Mutating an antibody Fv against a bacterial HTH cro/C1-type domain-containing protein

The target, an HTH cro/C1-type domain-containing protein: MSELSVAIGRLIRIRRMQEKITQESLALQCGIDRSYMGRIERGEVNLTVLKLYEIANILQVNPRELLP

The starting Fv: VH: EVQLVESGGGLVQPGGSLRLSCAASGFTFSSFWMNWVRQAPGKGLEWVGEIKKKARGYTTHYAESVKGRFTISRDDSKNSLYLQMNSLKTEDTAVYYCARVFPGSGDGDYPEFASPPWGQGTTVTVSS VL: DIVMTQTPLSLSVTPGQPASISCKSSQSLEQEPGFDLLNWVLQKPGQSPQRLIYEASNRDSGVPDRFSGSGSGTDFTLKISRVEAEDVGVYYCMQDLGLPTFGQGTKLEIK

Folding the sequences together gives this model.
Amino acid sequence: MSELSVAIGRLIRIRRMQEKITQESLALQCGIDRSYMGRIERGEVNLTVLKLYEIANILQVNPRELLP
Amino acid sequence: EVQLVESGGGLVQPGGSLRLSCAASGFTFSSFWMNWVRQAPGKGLEWVGEIKKKARGYTTHYAESVKGRFTISRDDSKNSLYLQMNSLKTEDTAVYYCARVFPGSGDGDYPEFASPPWGQGTTVTVSS
Amino acid sequence: DIVMTQTPLSLSVTPGQPASISCKSSQSLEQEPGFDLLNWVLQKPGQSPQRLIYEASNRDSGVPDRFSGSGSGTDFTLKISRVEAEDVGVYYCMQDLGLPTFGQGTKLEIK
């Protein structure tokens, strides 16, 4: 559980950085604050599948690219 | 296990054209932006251009020194990156590297991201 | 374009001694607090470039811990705590916040 959340958060960050999108911009597009997006990327949040797909769509990546 | 292999370099006259290829393996090529970087003899590294992934429309960007003369393309079904060089100048003489310059966590939990981002290079000489 | 300036351009170091290379950028490389998009790349003689450090301070896999990166904003440093013969080559800083640009390179040699 915490290992999976850390892996997903790390992949979100890697793909966000690859796409040259700031953490603040991603948070804004997701309708959440930057602090919470930071917690997601650090693996401190147990993401719902729906939120994961929303993030993948904003990043323009396949959701599988955000899973270990 | 990640490999990038450049080919197609050679000797060409000023004003000529040349097409470079880069074969990629050991990673999901279609998921990455790809770059060309060059190095003139005895000089430092110079970024040439980038091509984004399919989801970003394969858009490209180029250094001013090559804009309008060079075209980057890719074929994801062949895991291949290309550089079409037209109107070559002596200043284009360099070793050309294809590179996965961006992302990498550097950690072993994500082997696809821990790989070397650069190939061995192919030499282009533009000389009369 | 973001201009990257390295100093020194050349180092000659006795094995076992430390080395330090400075890189300054014409504008901040901070994408977000605590995350600077500055890379260090080594090109050993006769070899292709290899990334050593990403995000200013994170070592790539397989990079010895004698290499460390530090700095933020516009000022960055690569340190080698004890130079070994295998460390010879040219070191480049490179930013990937905007369109990628490289420093001029710092040639490291053994005395």
């Amino acid at each position: 559980m915490s290992e999976l959340s850390v892996a997903i958060g790390r992949l979100i960050r890697i793909r966000r950085m690859q796409e040259k999108i700031t953490q603040e911009s991603l948070a804004l597009q997701c309708g959440i604050d930057r602090s919470y997006m930071g917690r997601i990327e650090r693996g401190e949040v147990n993401l719902t599948v729906l939120k994961l797909y929303e993030i993948a769509n904003i990043l323009q990546v396949n959701p599988r690219e955000l899973l270990p | 296990e990640v490999q990038l292999v450049e080919s197609g370099g050679g000797l060409v006259q000023p004003g000529g054209s040349l097409r470079l290829s880069c074969a990629a393996s050991g990673f999901t090529f279609s998921s990455f932006w790809m770059n060309w970087v060059r190095q003139a003899p005895g000089k430092g590294l110079e970024w040439v251009g980038e091509i984004k992934k399919k989801a970003r429309g394969y858009t490209t960007h180029y250094a001013e020194s090559v804009k309008g003369r060079f075209t980057i393309s890719r074929d994801d079904s062949k895991n291949s990156l290309y550089l079409q060089m037209n109107s070559l100048k002596t200043e284009d003489t360099a070793v050309y590297y294809c590179a996965r310059v961006f992302p990498g966590s550097g950690d072993g939990d994500y082997p696809e991201f821990a790989s070397p981002p650069w190939g061995q290079g192919t030499t282009v000489t533009v000389s009369s | 374009d973001i201009v990257m300036t390295q100093t020194p351009l050349s180092l000659s170091v006795t094995p076992g001694q430390p080395a330090s290379i400075s890189c300054k950028s014409s504008q901040s490389l901070e994408q977000e607090p605590g995350f600077d998009l500055l890379n260090w790349v080594l090109q050993k003689p006769g070899q292709s470039p290899q990334r050593l450090i990403y995000e200013a301070s994170n070592r790539d896999s397989g990079v010895p811990d004698r290499f460390s990166g530090s700095g933020s904003g516009t000022d960055f440093t690569l340190k080698i705590s004890r130079v070994e013969a295998e460390d010879v080559g040219v070191y480049y800083c490179m930013q990937d916040l905007g369109l990628p640009t490289f420093g001029q390179g710092t040639k490291l040699e053994i005395k």

The site centres on the target helix carrying R10, R13, M17 and E19, the loop after it, and a patch around Q60. Binder residues are marked heavy or light, and numbering is sequential along each chain. All structures and outcomes here are computed, and none is measured by experiment. Each trial mutates the working design, the best so far, which at first is the starting Fv.

Is the heavy S31->H variant a stronger binder than the working design?

Prediction: No, about equivalent. In CDR-H1, serine hydrogen-bonds to target E65 and, through its backbone, to target R15 and Q18. Histidine trades these bonds for packing against E65, with no apparent net gain. Serine stays.

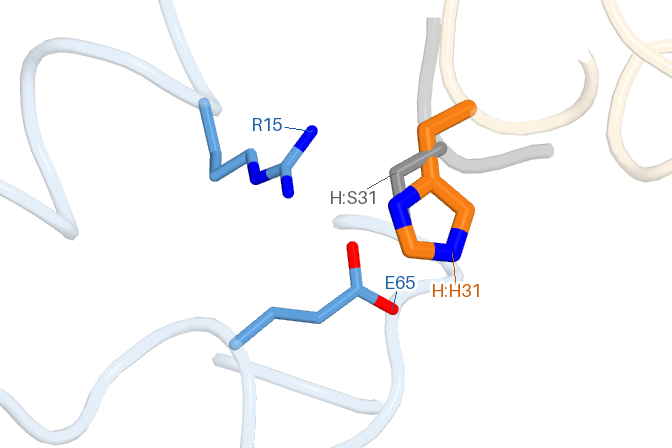
Heavy S31->H, with the old side chain in gray, the new one in orange, and target R15 and E65 in blue. In every panel, a dashed line is a polar contact in that particular model; the discussion ignores those that don't recur across predictions.

Would heavy F113->Y be preferred over the working design for engaging the target?

Prediction: No, the working design is expected to bind far better. This CDR-H3 phenylalanine rests on target L11, I14 and R15, whereas the tyrosine variant cannot be placed reliably. The added hydroxyl may be hard to bury against this largely nonpolar patch. Phenylalanine stays.

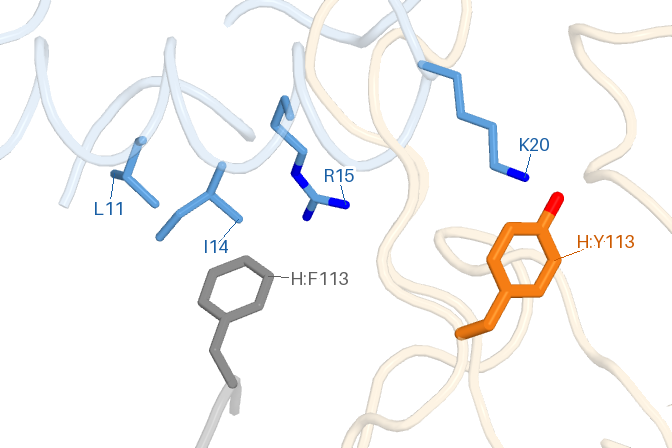
Heavy F113->Y, overlaid on the earlier pose, with target L11, I14, R15 and K20.

What is the effect of light L97->Y on binding?

Prediction: Neutral; modelled binding is about the same. Either side chain only grazes target K20 from CDR-L3. Neighbouring light D96 gains a salt bridge to K20 without evident benefit, and leucine is retained.

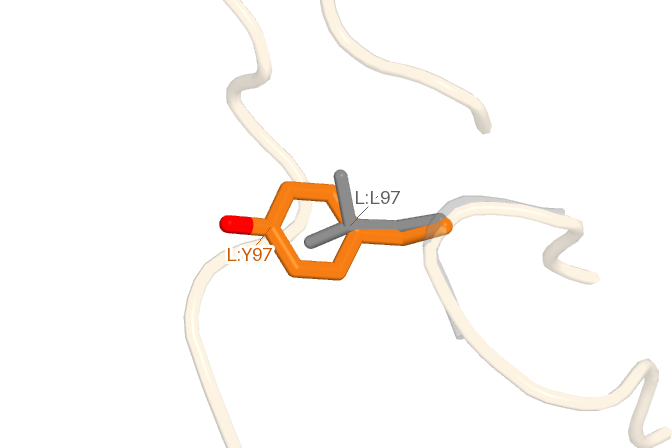
Light L97->Y, with no target residue near enough to draw.

True or false: would heavy A55->L favor binding?

Prediction: False; binding is expected to be unaffected. Alanine in CDR-H2 lies against target Q60, and the longer leucine also reaches target V61. That extra nonpolar contact seems to count for little, so alanine stays.

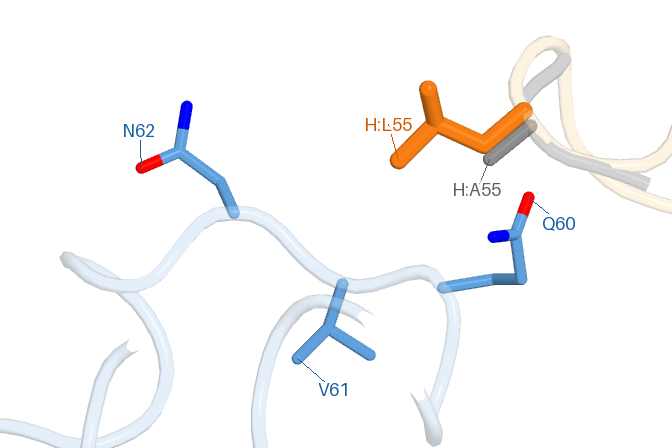
Heavy A55->L beside target Q60, V61 and N62.

Briefly, what does heavy D107->Y do to binding?

Prediction: No appreciable effect. The CDR-H3 aspartate forms a salt bridge with target R10, while tyrosine packs against target R10 and I14. Packing plausibly makes up for the lost charge pair. The working design keeps aspartate.

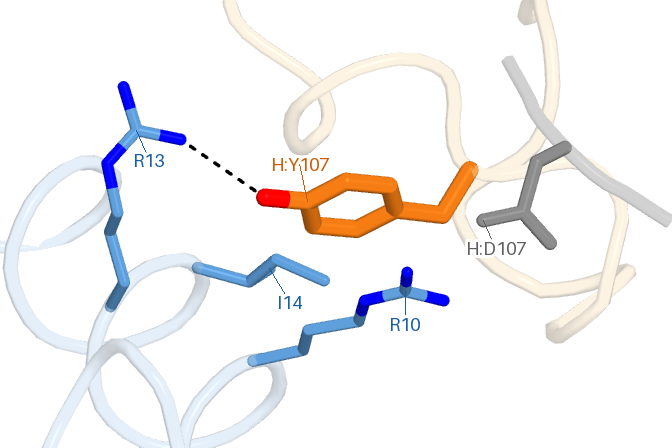
Heavy D107->Y with target R10, R13 and I14.

Does the heavy K53->N variant gain or lose affinity?

Prediction: It loses predicted affinity. From CDR-H2, lysine lies along target E19, pairs with its charge and hydrogen-bonds to the backbone of target Q60. The variant has no dependable pose, but a short, neutral asparagine probably cannot do all these jobs. Lysine remains.

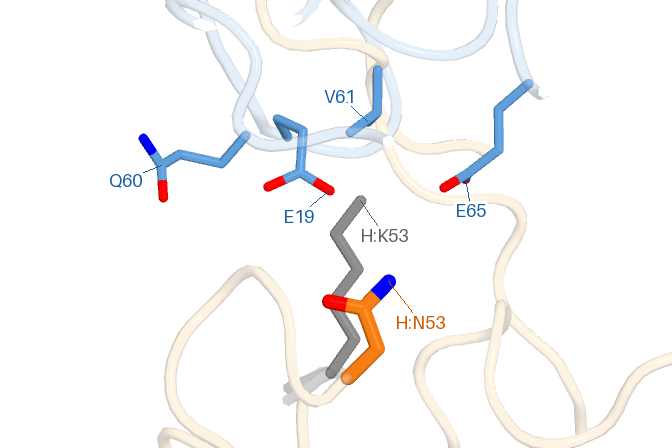
Heavy K53->N, overlaid on the earlier pose, with target E19, Q60, V61 and E65.

Does heavy Y110->K make a stronger binder than the working design?

Prediction: No, a comparable one. The CDR-H3 tyrosine covers target A7, R10 and L11. Lysine instead hydrogen-bonds to the backbone of target R64 and L67 and leans on target P68. Elsewhere, heavy K53 gains a bond to the backbone of target L59, while heavy R56 and F113 lose some packing and light E32 loses its salt bridge to target R13. These changes appear to cancel, and tyrosine stays.

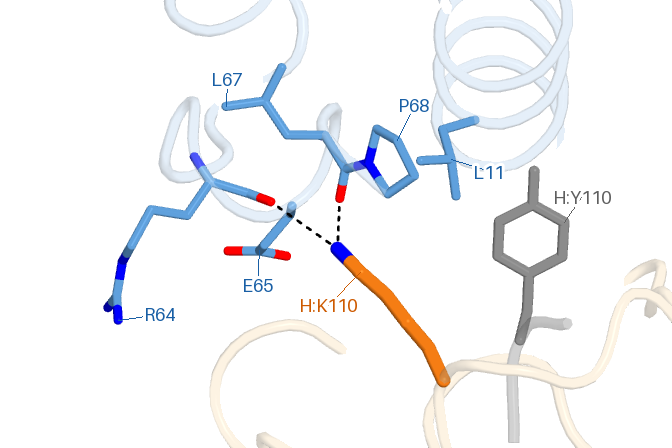
Heavy Y110->K, with the old binder laid onto the new pose, near target L11, R64, L67 and P68.

Would heavy S105->R be preferred for engaging the target?

Prediction: No; neither version is expected to bind better. Serine in CDR-H3 just brushes target I14. Arginine brings a positive charge near target R10, yet any repulsion seems tolerable. Serine is retained.

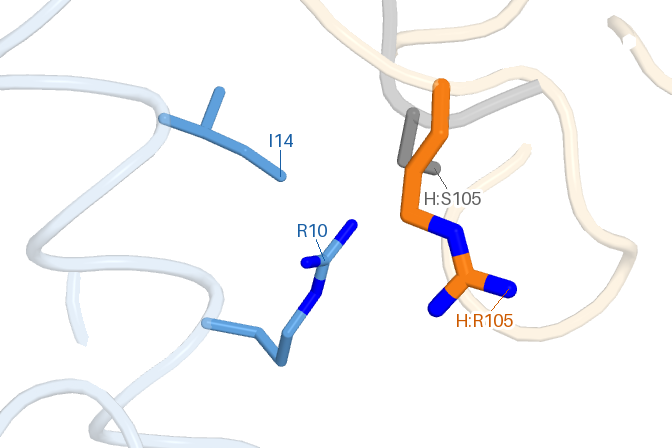
Heavy S105->R near target R10 and I14.

How does heavy R56->H affect binding?

Prediction: The effect is neutral. The CDR-H2 arginine makes a salt bridge to target E19 and packs against target Q60. Histidine touches both and hydrogen-bonds to E19, which may be an adequate substitute. Arginine stays.

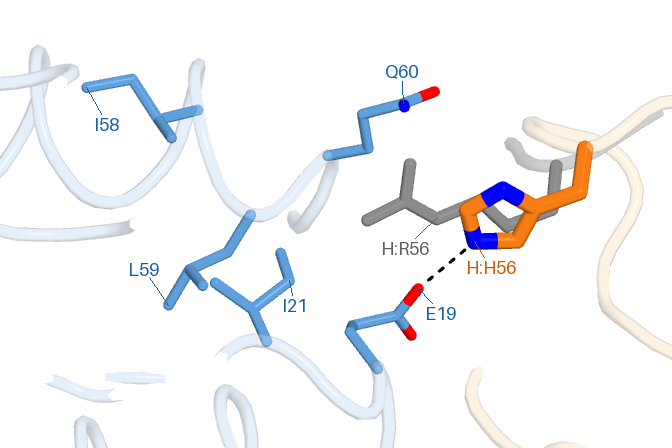
Heavy R56->H with target E19, L59 and Q60.

True or false: would light Q31->F favor binding?

Prediction: True, by a large margin. Glutamine in CDR-L1 hydrogen-bonds to target R16 and touches target T22. Phenylalanine gives up that bond and spreads across target M17, K20, I21 and T22, whose nonpolar atoms probably suit an aromatic ring. Light L37 also gains packing on K20. The gain comes even though light E32 loses its salt bridge to target R13 and its packing on target Q23, and light E55 stops packing against M17. This variant becomes the working design.

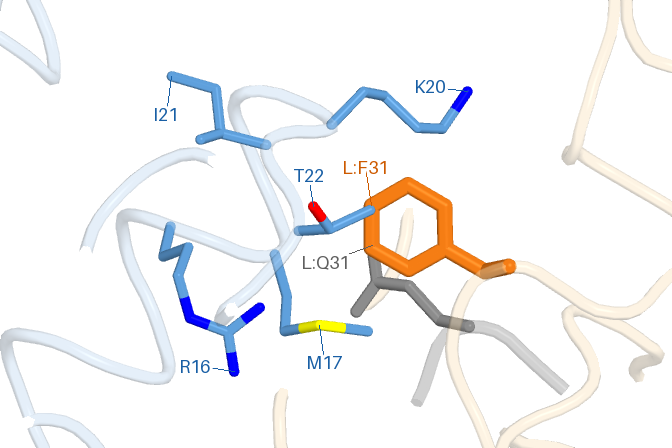
Light Q31->F among target R16, M17, K20, I21 and T22.

In short, what does light F31->E do to binding?

Prediction: It impairs modelled binding severely. Glutamate forms a salt bridge with target R16 and a backbone hydrogen bond with target R34, and light E32 regains target R13. However, the ring's packing disappears, light L37 leaves target K20, and light E32 sits near the like charge of target E41. Charge pairing here seems a poor replacement for nonpolar contact. Phenylalanine stays.

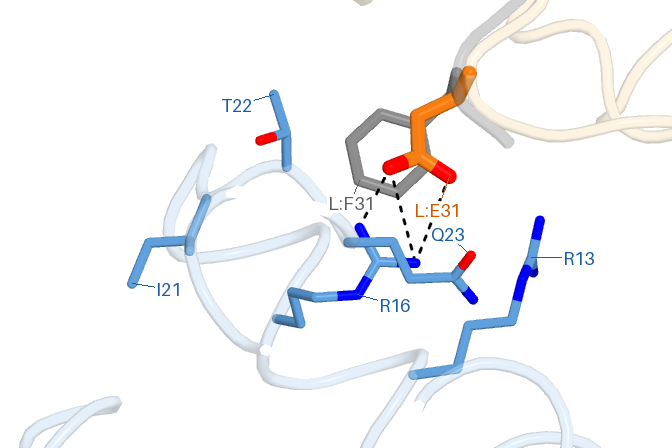
Light F31->E, with the old binder laid onto the new pose, near target R13, R16, I21, T22 and Q23.

Does the heavy P103->S variant gain or lose affinity?

Prediction: It gains predicted affinity. In the working design, this CDR-H3 proline only skims target M17 and Q18, and serine adds just a glancing contact with target K20. Nearby heavy V101 now packs against Q18, while heavy R56 loses a hydrogen bond to target Q60. Removing proline's backbone constraint may let the loop settle better, though the contacts do not establish this. Serine is carried forward.

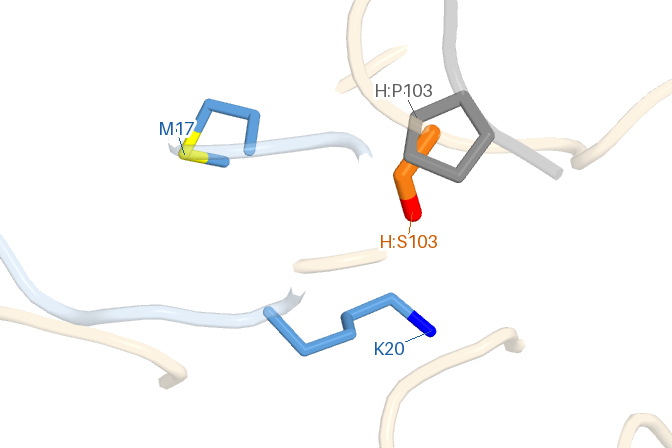
Heavy P103->S with target M17 and K20.

Is the light E32->H variant a stronger binder than the working design?

Prediction: No, it is expected to be far weaker. The CDR-L1 glutamate pairs with target R16, rests on target T22 and hydrogen-bonds to the backbone of target Q23. Histidine makes only marginal contacts, probably because it lacks the negative carboxylate that serves both polar partners. Glutamate remains.

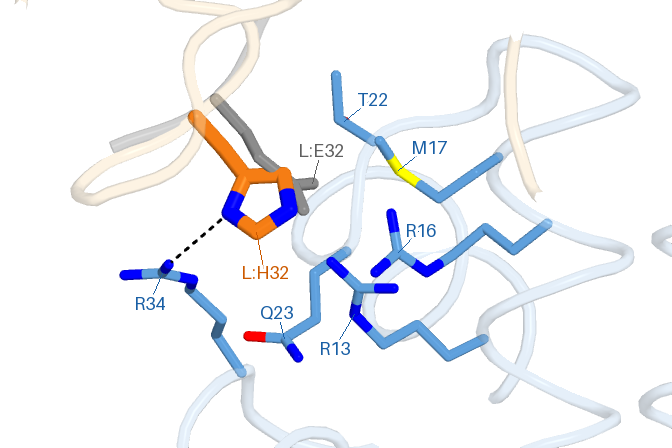
Light E32->H with target R16, T22, Q23 and R34.

Would light F35->V be preferred over the working design?

Prediction: Yes, it is expected to bind better. Phenylalanine in CDR-L1 lies against target R13, whereas the smaller valine hardly reaches target R13 or M17. The contacts do not explain the improvement. Valine joins the working design.

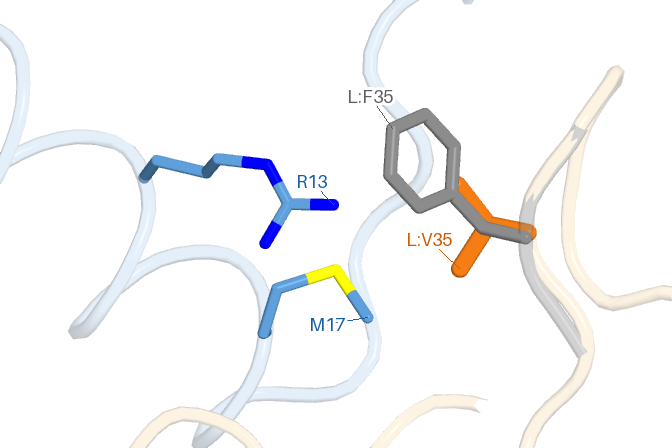
Light F35->V beside target R13 and M17.

What effect does heavy Y110->D have on binding?

Prediction: Neutral; computed binding is essentially unaltered. Tyrosine now packs against target A7 and R10. Aspartate finds no lasting partner, and heavy D109 loses its salt bridge to R10. Together with the lysine trial, this suggests the ring is dispensable, though the working design keeps it.

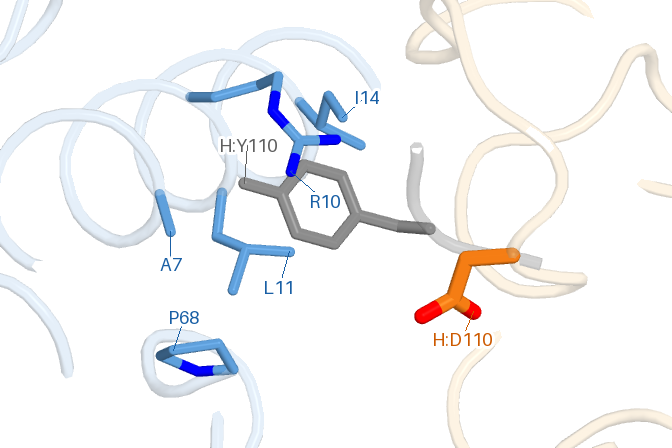
Heavy Y110->D with target A7, R10, L11, I14 and P68.

The best design overall carries light Q31->F, heavy P103->S and light F35->V. It is predicted to bind far better than the start, and its interface is modelled with confidence.

Its sequence: VH: EVQLVESGGGLVQPGGSLRLSCAASGFTFSSFWMNWVRQAPGKGLEWVGEIKKKARGYTTHYAESVKGRFTISRDDSKNSLYLQMNSLKTEDTAVYYCARVFSGSGDGDYPEFASPPWGQGTTVTVSS VL: DIVMTQTPLSLSVTPGQPASISCKSSQSLEFEPGVDLLNWVLQKPGQSPQRLIYEASNRDSGVPDRFSGSGSGTDFTLKISRVEAEDVGVYYCMQDLGLPTFGQGTKLEIK

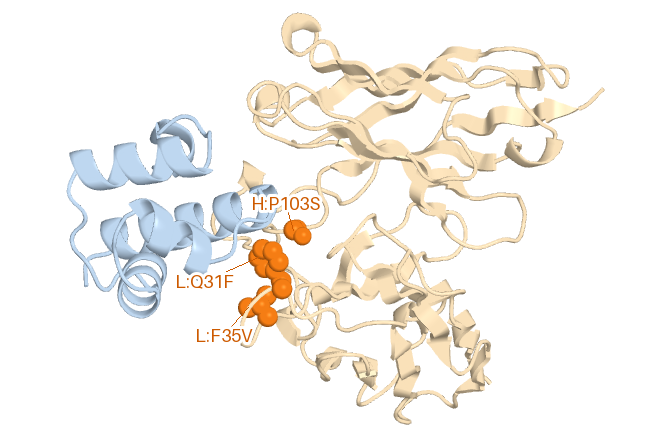
The final complex, with the target in pale blue, the binder in pale orange and the side chains that differ from the start as orange spheres.

What does this target want from a binder? The predictions favor phenylalanine at two places: light 31, over target M17 and the K20 to T22 loop, and heavy 113, against target L11, I14 and R15. They also favor two charges that each pair with a side chain and bond to the target's backbone: light E32 facing target R16, and heavy K53 facing target E19. Serine at heavy 103 and valine at light 35 are preferred despite little direct contact.

Heavy 31, 55, 56, 105, 107 and 110 and light 97 tolerate the mutations tried, without predicted gain. The predictions argue against adding a hydroxyl to the ring at heavy 113, placing a polar or acidic residue at light 31, or giving up the charged side chains at heavy 53 and light 32.